Client: The target is a bacterial MaoC family dehydratase: MTEPDTPLPTLTHTVRAAAMMPIADILRDPNPIHLDPAAVKAAGLGDRVINQGPANLAYVMNMLATAFPDHRLEQMESRFLANVRDGDTVEAGGMITAHEGDRITCDVWLNVADAGPAVKGRVTLVRR

The starting nanobody is: QVQLVESGGGLVQAGGTLKLSCAASGSFDSIYTMAWYRQAPGKQRELVASISFSDVTYYADSVKGRFTISKDNAENTLYLRMNSLKPEDTAVYYCKAYAVPNLRAGDYWGQGTQVTVSS

The predicted pose of the binder on its target:
């Protein structure tokens, strides 16, 4: 069912610091807050490394690919609301808000367990 | 857990107006969307209107132009203003929230409030 007010299947992931090193290489982002807990602490940002924003978006995009295998992402708008850290459990989810012809619009989010949303966004998907 | 309490239902003449309220309370990480559903006797529950966290609204064709959904994020309260009511709008109206009380997102429902529209 692709009717409005239909929740999307969710995807859950546990964030690991070890995964942040390859992502830093791919993004060419040497910011130590993603790699070194001491740097996070020195910056006053807590004591666990902070996941990259693009990685947080990737969890949402993986959820969308699972939910809509016959569509492609046309547009995505997102806001980063909180940091995601090593050891956090996150859940990517969404809700269908409109379906017109070949186009589906969803609100999407990444929720950090016991802490609330880290990402909120809106996407438009188009049938392939 | 999320608790939803509806109020504002009642008996009204055709052409009249009612405003429904739904207060959300309890323990949860987030409420992501809220909606009004209704169920008339002998019929399946149907979506009336929804509002997302980004204020995107949806209305069933049968209520467009007559009903307005809104929310107060500070009070976690959902509203439905119903104008130009018709006997066909007679139903129990249910508030629904899609929320994350722990790790698992899910739908949470109120107990409903009766709306009766006399001709």
């Amino acid at each position: 069912m692709t009717e409005p007010d239909t929740p999307l299947p969710t995807l859950t992931h546990t964030v690991r610091a070890a995964a942040m090193m390859p992502i830093a290489d791919i993004l060419r982002d040497p910011n130590p807050i993603h790699l070194d807990p001491a740097a996070v602490k020195a910056a006053g940002l807590g004591d666990r490394v902070i996941n990259q924003g693009p990685a947080n978006l990737a969890y949402v995009m993986n959820m969308l690919a699972t939910a809509f295998p016959d569509h492609r992402l046309e547009q995505m708008e997102s806001r980063f609301l909180a940091n995601v850290r090593d050891g956090d459990t996150v859940e990517a989810g969404g809700m269908i808000t409109a379906h017109e012809g070949d186009r589906i619009t969803c609100d999407v989010w990444l929720n950090v367990a016991d802490a609330g949303p880290a990402v909120k966004g809106r996407v438009t998907l188009v049938r392939r | 857990q999320v608790q939803l309490v509806e109020s504002g239902g009642g008996l009204v003449q055709a052409g009249g107006t009612l405003k429904l309220s739904c207060a959300a309370s309890g323990s949860f990480d987030s409420i992501y969307t809220m909606a009004w559903y209704r169920q008339a006797p002998g019929k399946q529950r149907e979506l009336v209107a929804s509002i997302s966290f980004s204020d995107v609204t949806y209305y069933a064709d049968s209520v467009k132009g007559r009903f307005t959904i809104s929310k107060d994020n500070a009070e976690n309260t959902l509203y439905l203003r119903m104008n130009s009511l018709k006997p066909e709008d007679t139903a129990v109206y249910y508030c629904k929230a899609y929320a994350v009380p722990n790790l698992r997102a899910g739908d949470y429902w109120g107990q409903g409030t009766q709306v009766t529209v006399s001709s």

Consultant: All structures and outcomes here are computed predictions, not measurements of binding.

Client: Numbering sequentially along each chain, the first trial swaps the binder's Phe53 to Asn in CDR2. What happens?

Consultant: Predicted affinity is far lower. Phe53 lies against the target's Asp107, Val108, Trp109 and Lys120, whereas the Asn variant cannot be placed reliably. A small amide probably cannot replace that broad ring. The starting design remains the reference, our best so far.

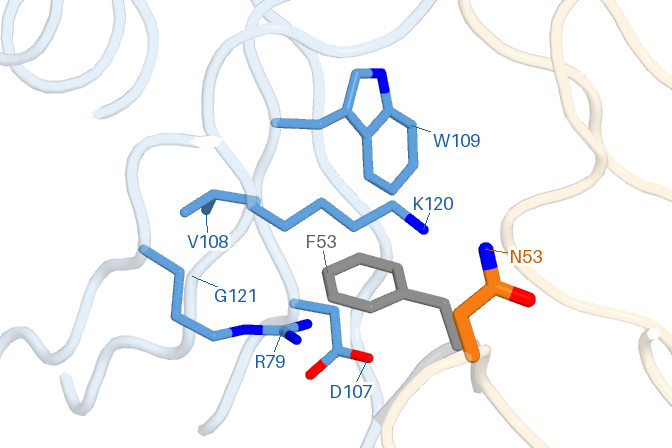
Phe53 to Asn, overlaid on the earlier pose, with the old side chain gray, the new one orange and target residues, including Asp107, Trp109 and Lys120, blue. Throughout, dashed lines are the polar contacts of just the one model drawn; only those that persist from model to model count as bonds in the text.

Client: What about Thr33 to Asn in CDR1?

Consultant: The modelled interface improves. Asn keeps threonine's contact with target Met95 and adds a hydrogen bond to target Asp5, plausibly because its amide reaches farther toward the carboxylate. Although binder Tyr32 loses contact with target Lys120, this becomes the reference.

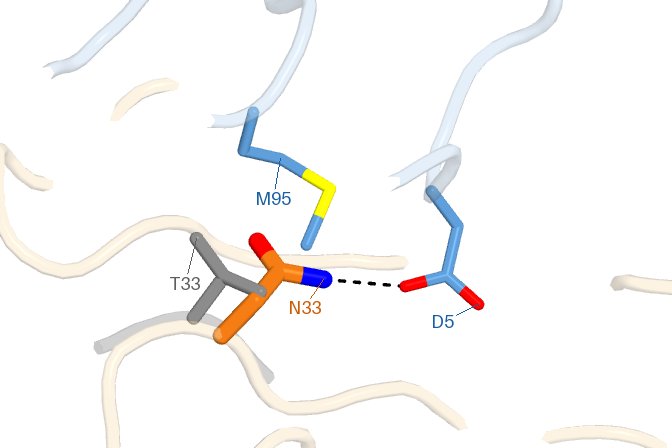
Thr33 to Asn, with target Asp5 and Met95.

Client: And Tyr98 to Leu in CDR3?

Consultant: That design is much less likely to bind, by the model. Tyrosine spans target Pro7, Met95 and Trp109, while leucine misses Pro7. This suggests that the nonpolar patch needs reach as well as hydrophobicity. Tyr98 stays.

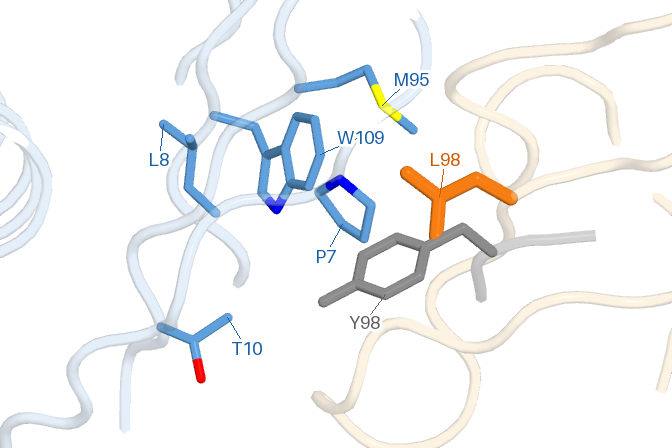
Tyr98 to Leu, with target Pro7, Met95 and Trp109.

Client: How does Pro101 to Phe in CDR3 fare?

Consultant: Predicted affinity is higher. Neither residue touches the target consistently, so the effect may be indirect, with the loop settling differently without proline's constraint. Binder Asn102 gains a hydrogen bond to the backbone of target Asp114, and Tyr32 regains target Lys120, though some contact with target Asn111 is lost. The swap joins the reference.

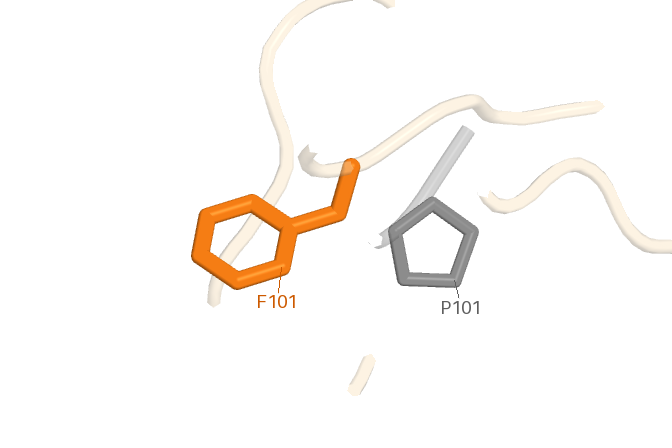
Pro101 to Phe, with no target residue near enough to show.

Client: The next trial pairs Ser30 to Asp in CDR1 with Thr57 to Ile in CDR2.

Consultant: Together they are predicted to be helpful. Ser30 only grazes target Pro117 and Lys120, and Asp30, Thr57 and Ile57 have no lasting target contact. Nearby, binder Ser52 and Val56 gain packing against target Thr97 and Thr105 respectively, and the Phe53 backbone bonds to target Asp107. CDR2 may sit more snugly, but neither swap can take sole credit. Both carry forward.

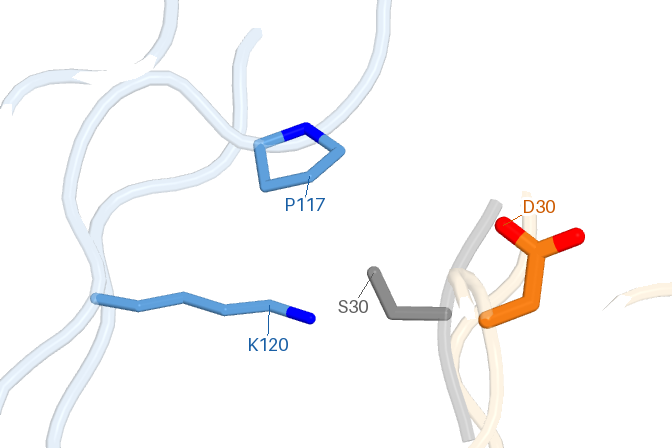
Ser30 to Asp, with target Pro117 and Lys120.

Client: What does Ala35 to Lys in CDR1 do?

Consultant: The modelled interface deteriorates. Alanine just brushes target Asp5, while lysine forms a salt bridge with target Glu3 and bonds to the Pro4 backbone. However, the binder's framework Tyr37 shifts its hydrogen bond from Asp5 to Glu3, and CDR2 loses contacts. The long side chain may disturb a better arrangement, and Ala35 stays.

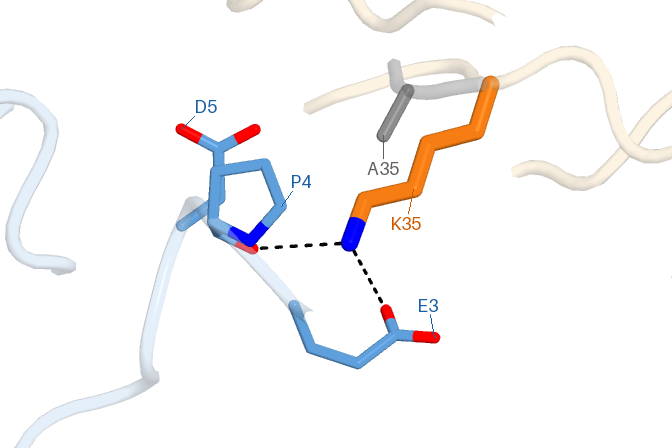
Ala35 to Lys, with target Glu3, Pro4 and Asp5.

Client: And Tyr58 to Leu in CDR2?

Consultant: Predicted affinity is about the same. Tyrosine rests on target Pro4, whereas leucine only skims Pro4 and Asp5. Binder Ser50 gains a hydrogen bond to Asp5 as binder Tyr37 loses its own, perhaps a compensating exchange. The reference keeps Tyr58.

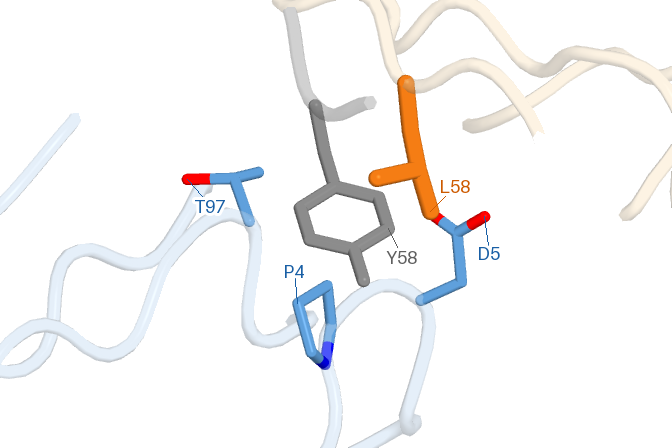
Tyr58 to Leu, with target Pro4, Asp5 and Thr97.

Client: What follows from Val100 to His in CDR3?

Consultant: It is predicted to be very harmful. Valine hardly meets target Asn111. Histidine hydrogen-bonds to it, but binder Tyr32 loses both its own bond there and its packing on target Lys120. The newcomer seems to compete with a useful neighbor, and Val100 stays.

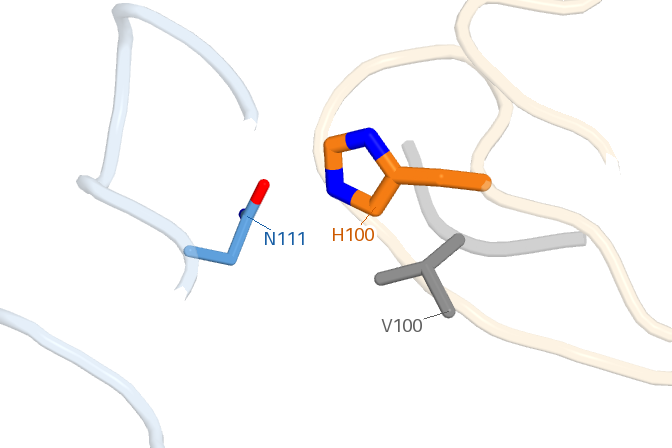
Val100 to His, with target Asn111.

Client: Consider Ser54 to Tyr in CDR2 with Tyr98 to Phe in CDR3.

Consultant: Binding is far less likely, by the model, and no dependable pose emerges. In the reference, Ser54 bonds to target Asp107 and Arg122 through backbone and side chain, where a bulky ring may not fit. Phe98 removes the hydroxyl from the ring covering target Pro7, Met95 and Trp109. Either swap could be responsible, and neither is kept.

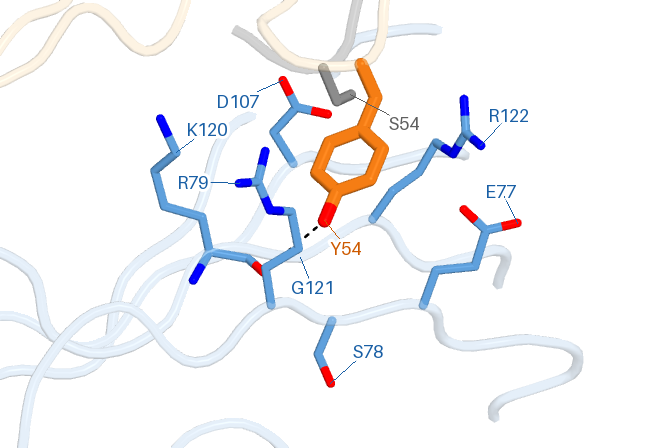
Ser54 to Tyr, with target residues including Asp107 and Arg122.

Client: What about Asp29 to Gln in CDR1 with Ser52 to Tyr in CDR2?

Consultant: Predicted affinity is lower. Position 29 trades a backbone bond to target Lys120 for contact with target Gly116. Tyr52 gains bonds to target Asp5 and packing on Met95, but gives up serine's bond to target Asp107, while binder Ser54 loses its bonds to target Arg122. Those losses may outweigh the gains, though the swaps' effects cannot be separated. Both are dropped.

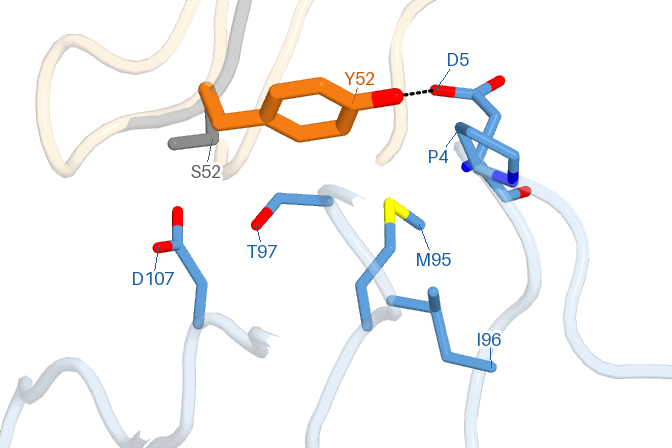
Ser52 to Tyr, with target Asp5, Met95, Thr97 and Asp107.

Client: And Leu103 to Ile in CDR3?

Consultant: This is predicted to be harmless, with no clear gain. Both isomers lie against target Glu91, Asn111 and Ala113, so the site appears to accept either branching pattern. The reference retains leucine.

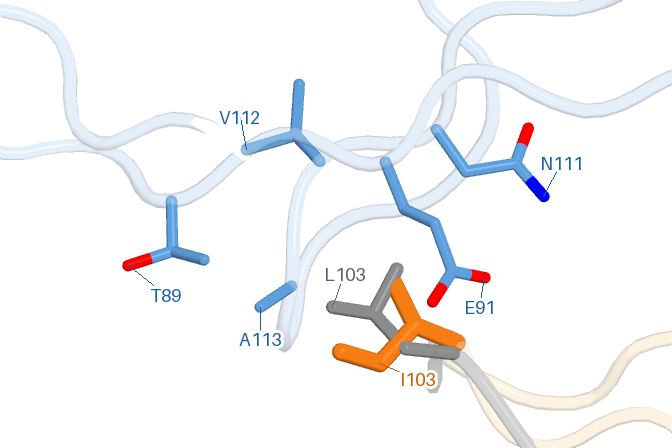
Leu103 to Ile, with target Glu91, Asn111 and Ala113.

Client: How about Phe53 to Ile in CDR2 alongside Leu103 to His in CDR3?

Consultant: The modelled interface deteriorates sharply. Ile53 still touches target Asp107 and Lys120, but loses Trp109 and the backbone bond to Asp107. His103 leaves leucine's patch and bonds to the backbone of target Asp114. Lost packing at either site could explain the result, and the reference stands.

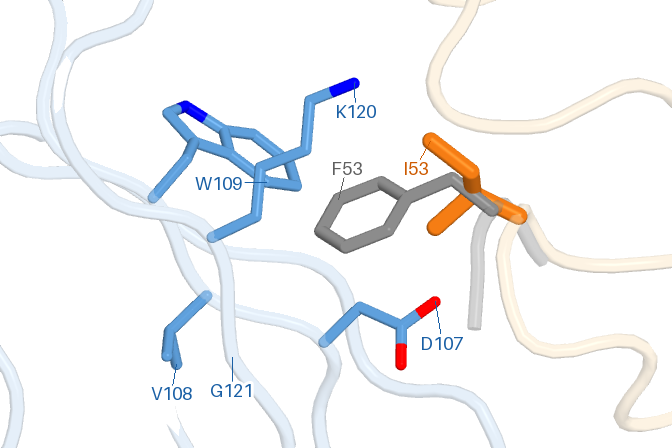
Phe53 to Ile, with target Asp107, Trp109 and Lys120.

Client: Within CDR3, what comes of Tyr98 to Thr with Asn102 to Leu?

Consultant: Predicted affinity is much lower. Thr98 retains target Met95 but loses Pro7 and Trp109, again suggesting too little reach. Leu102 cannot make asparagine's side-chain hydrogen bonds and loses its hold on target Asp114. Both may contribute, and neither carries forward.

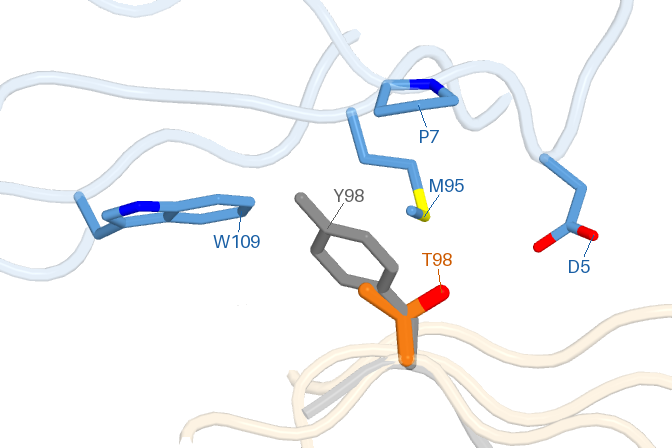
Tyr98 to Thr, with target Pro7, Met95 and Trp109.

Client: And Asn102 to Asp alone?

Consultant: The design is about as likely to bind, by the model. Aspartate keeps the bond to the backbone of target Asp114 and touches Ala113, but loses the bond to the Asp114 side chain and brings like charges together. That cost appears small or offset. Asn102 stays.

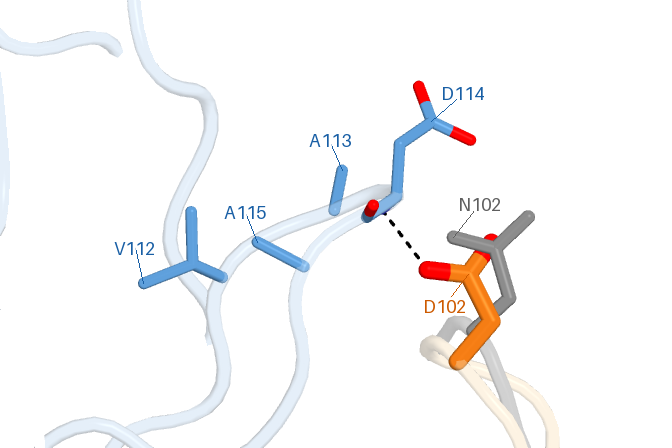
Asn102 to Asp, with target Ala113 and Asp114.

Client: What does Tyr58 to Ile in CDR2 give?

Consultant: It is predicted to be strongly harmful. Isoleucine preserves contact with target Pro4, yet binder Ser52 loses target Thr97, and the Phe53 and Ser54 backbones lose their bonds to target Asp107. Since leucine is tolerated here, branching next to the backbone may be what unsettles CDR2. The reference is unchanged.

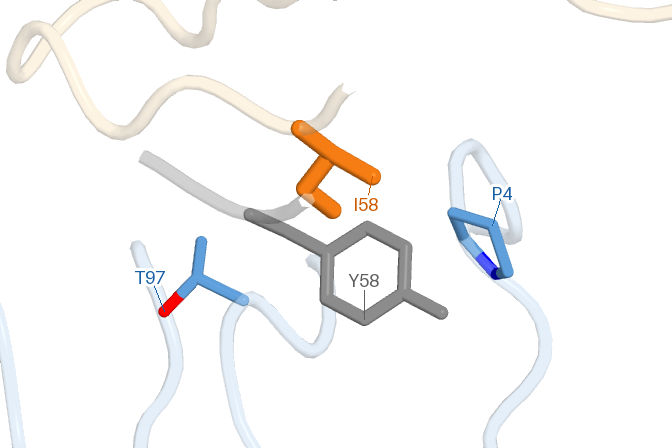
Tyr58 to Ile, with target Pro4 and Thr97.

Client: And Asp55 to Tyr in CDR2?

Consultant: The modelled interface holds about level. Aspartate only brushes target Arg122, and tyrosine finds no regular partner, so this side chain probably contributes little. Asp55 stays.

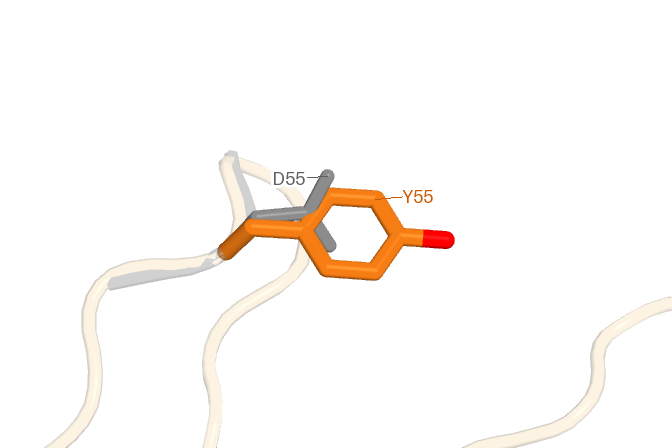
Asp55 to Tyr, with no target residue close enough to draw.

Client: What happens with Asn33 to Gly in CDR1?

Consultant: Predicted affinity is far lower. Glycine loses the bond to target Asp5 and the packing on Met95, and the binder adopts a different pose. The side chain may help fix its orientation, and the reference keeps Asn33.

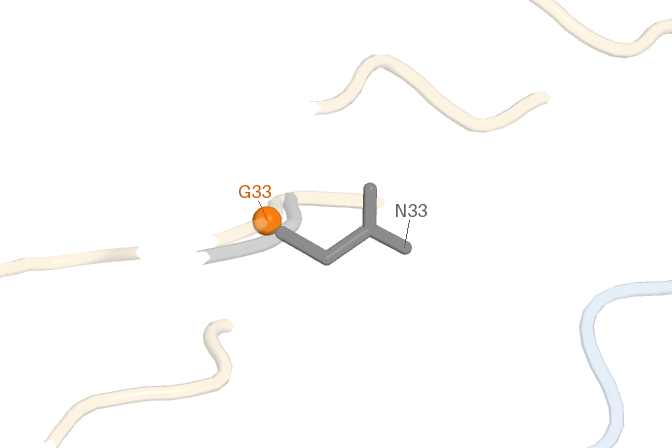
Asn33 to Gly, with the old binder overlaid on the new pose and no target residue near enough to show.

Client: Which design is best overall?

Consultant: The reference carrying Ser30 to Asp, Thr33 to Asn, Thr57 to Ile and Pro101 to Phe. Its interface is confidently modelled, and its predicted affinity is far higher than the starting design's. Its sequence is: QVQLVESGGGLVQAGGTLKLSCAASGSFDDIYNMAWYRQAPGKQRELVASISFSDVIYYADSVKGRFTISKDNAENTLYLRMNSLKPEDTAVYYCKAYAVFNLRAGDYWGQGTQVTVSS

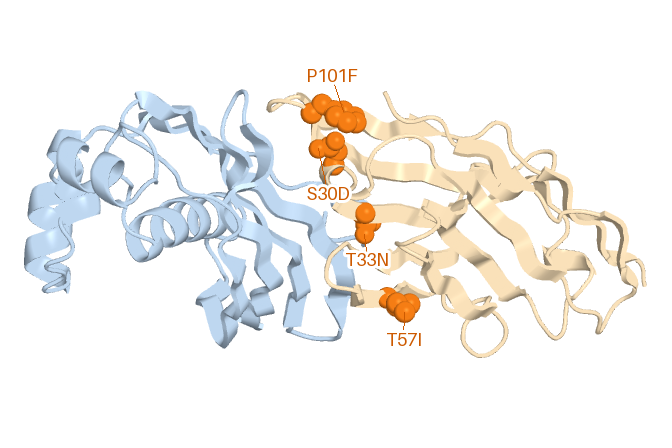
The final complex, with the target pale blue, the binder pale orange and side chains that differ from the start as orange spheres.

Client: So what does this target want from a binder?

Consultant: The predictions favor aromatic rings at binder positions 53 and 98, both meeting Trp109 on the target's strands. They favor Asn33 bonding to target Asp5, which binder Tyr37 and Lys96 also engage. Small polar residues at 52 and 54 appear to suit target Asp107 and Arg122, although that evidence comes from paired swaps. Leu or Ile serves at 103, Asn or Asp at 102, and Tyr or Leu at 58. Away from direct contact, Phe101 and the Asp30 and Ile57 pair are favored.

The predictions argue against losing the rings at 53 and 98, and against Gly33, Lys35, Ile58 or His100 in the binder. A new hydrogen bond or salt bridge appears to be a poor bargain when it displaces the bonds that neighboring residues already make.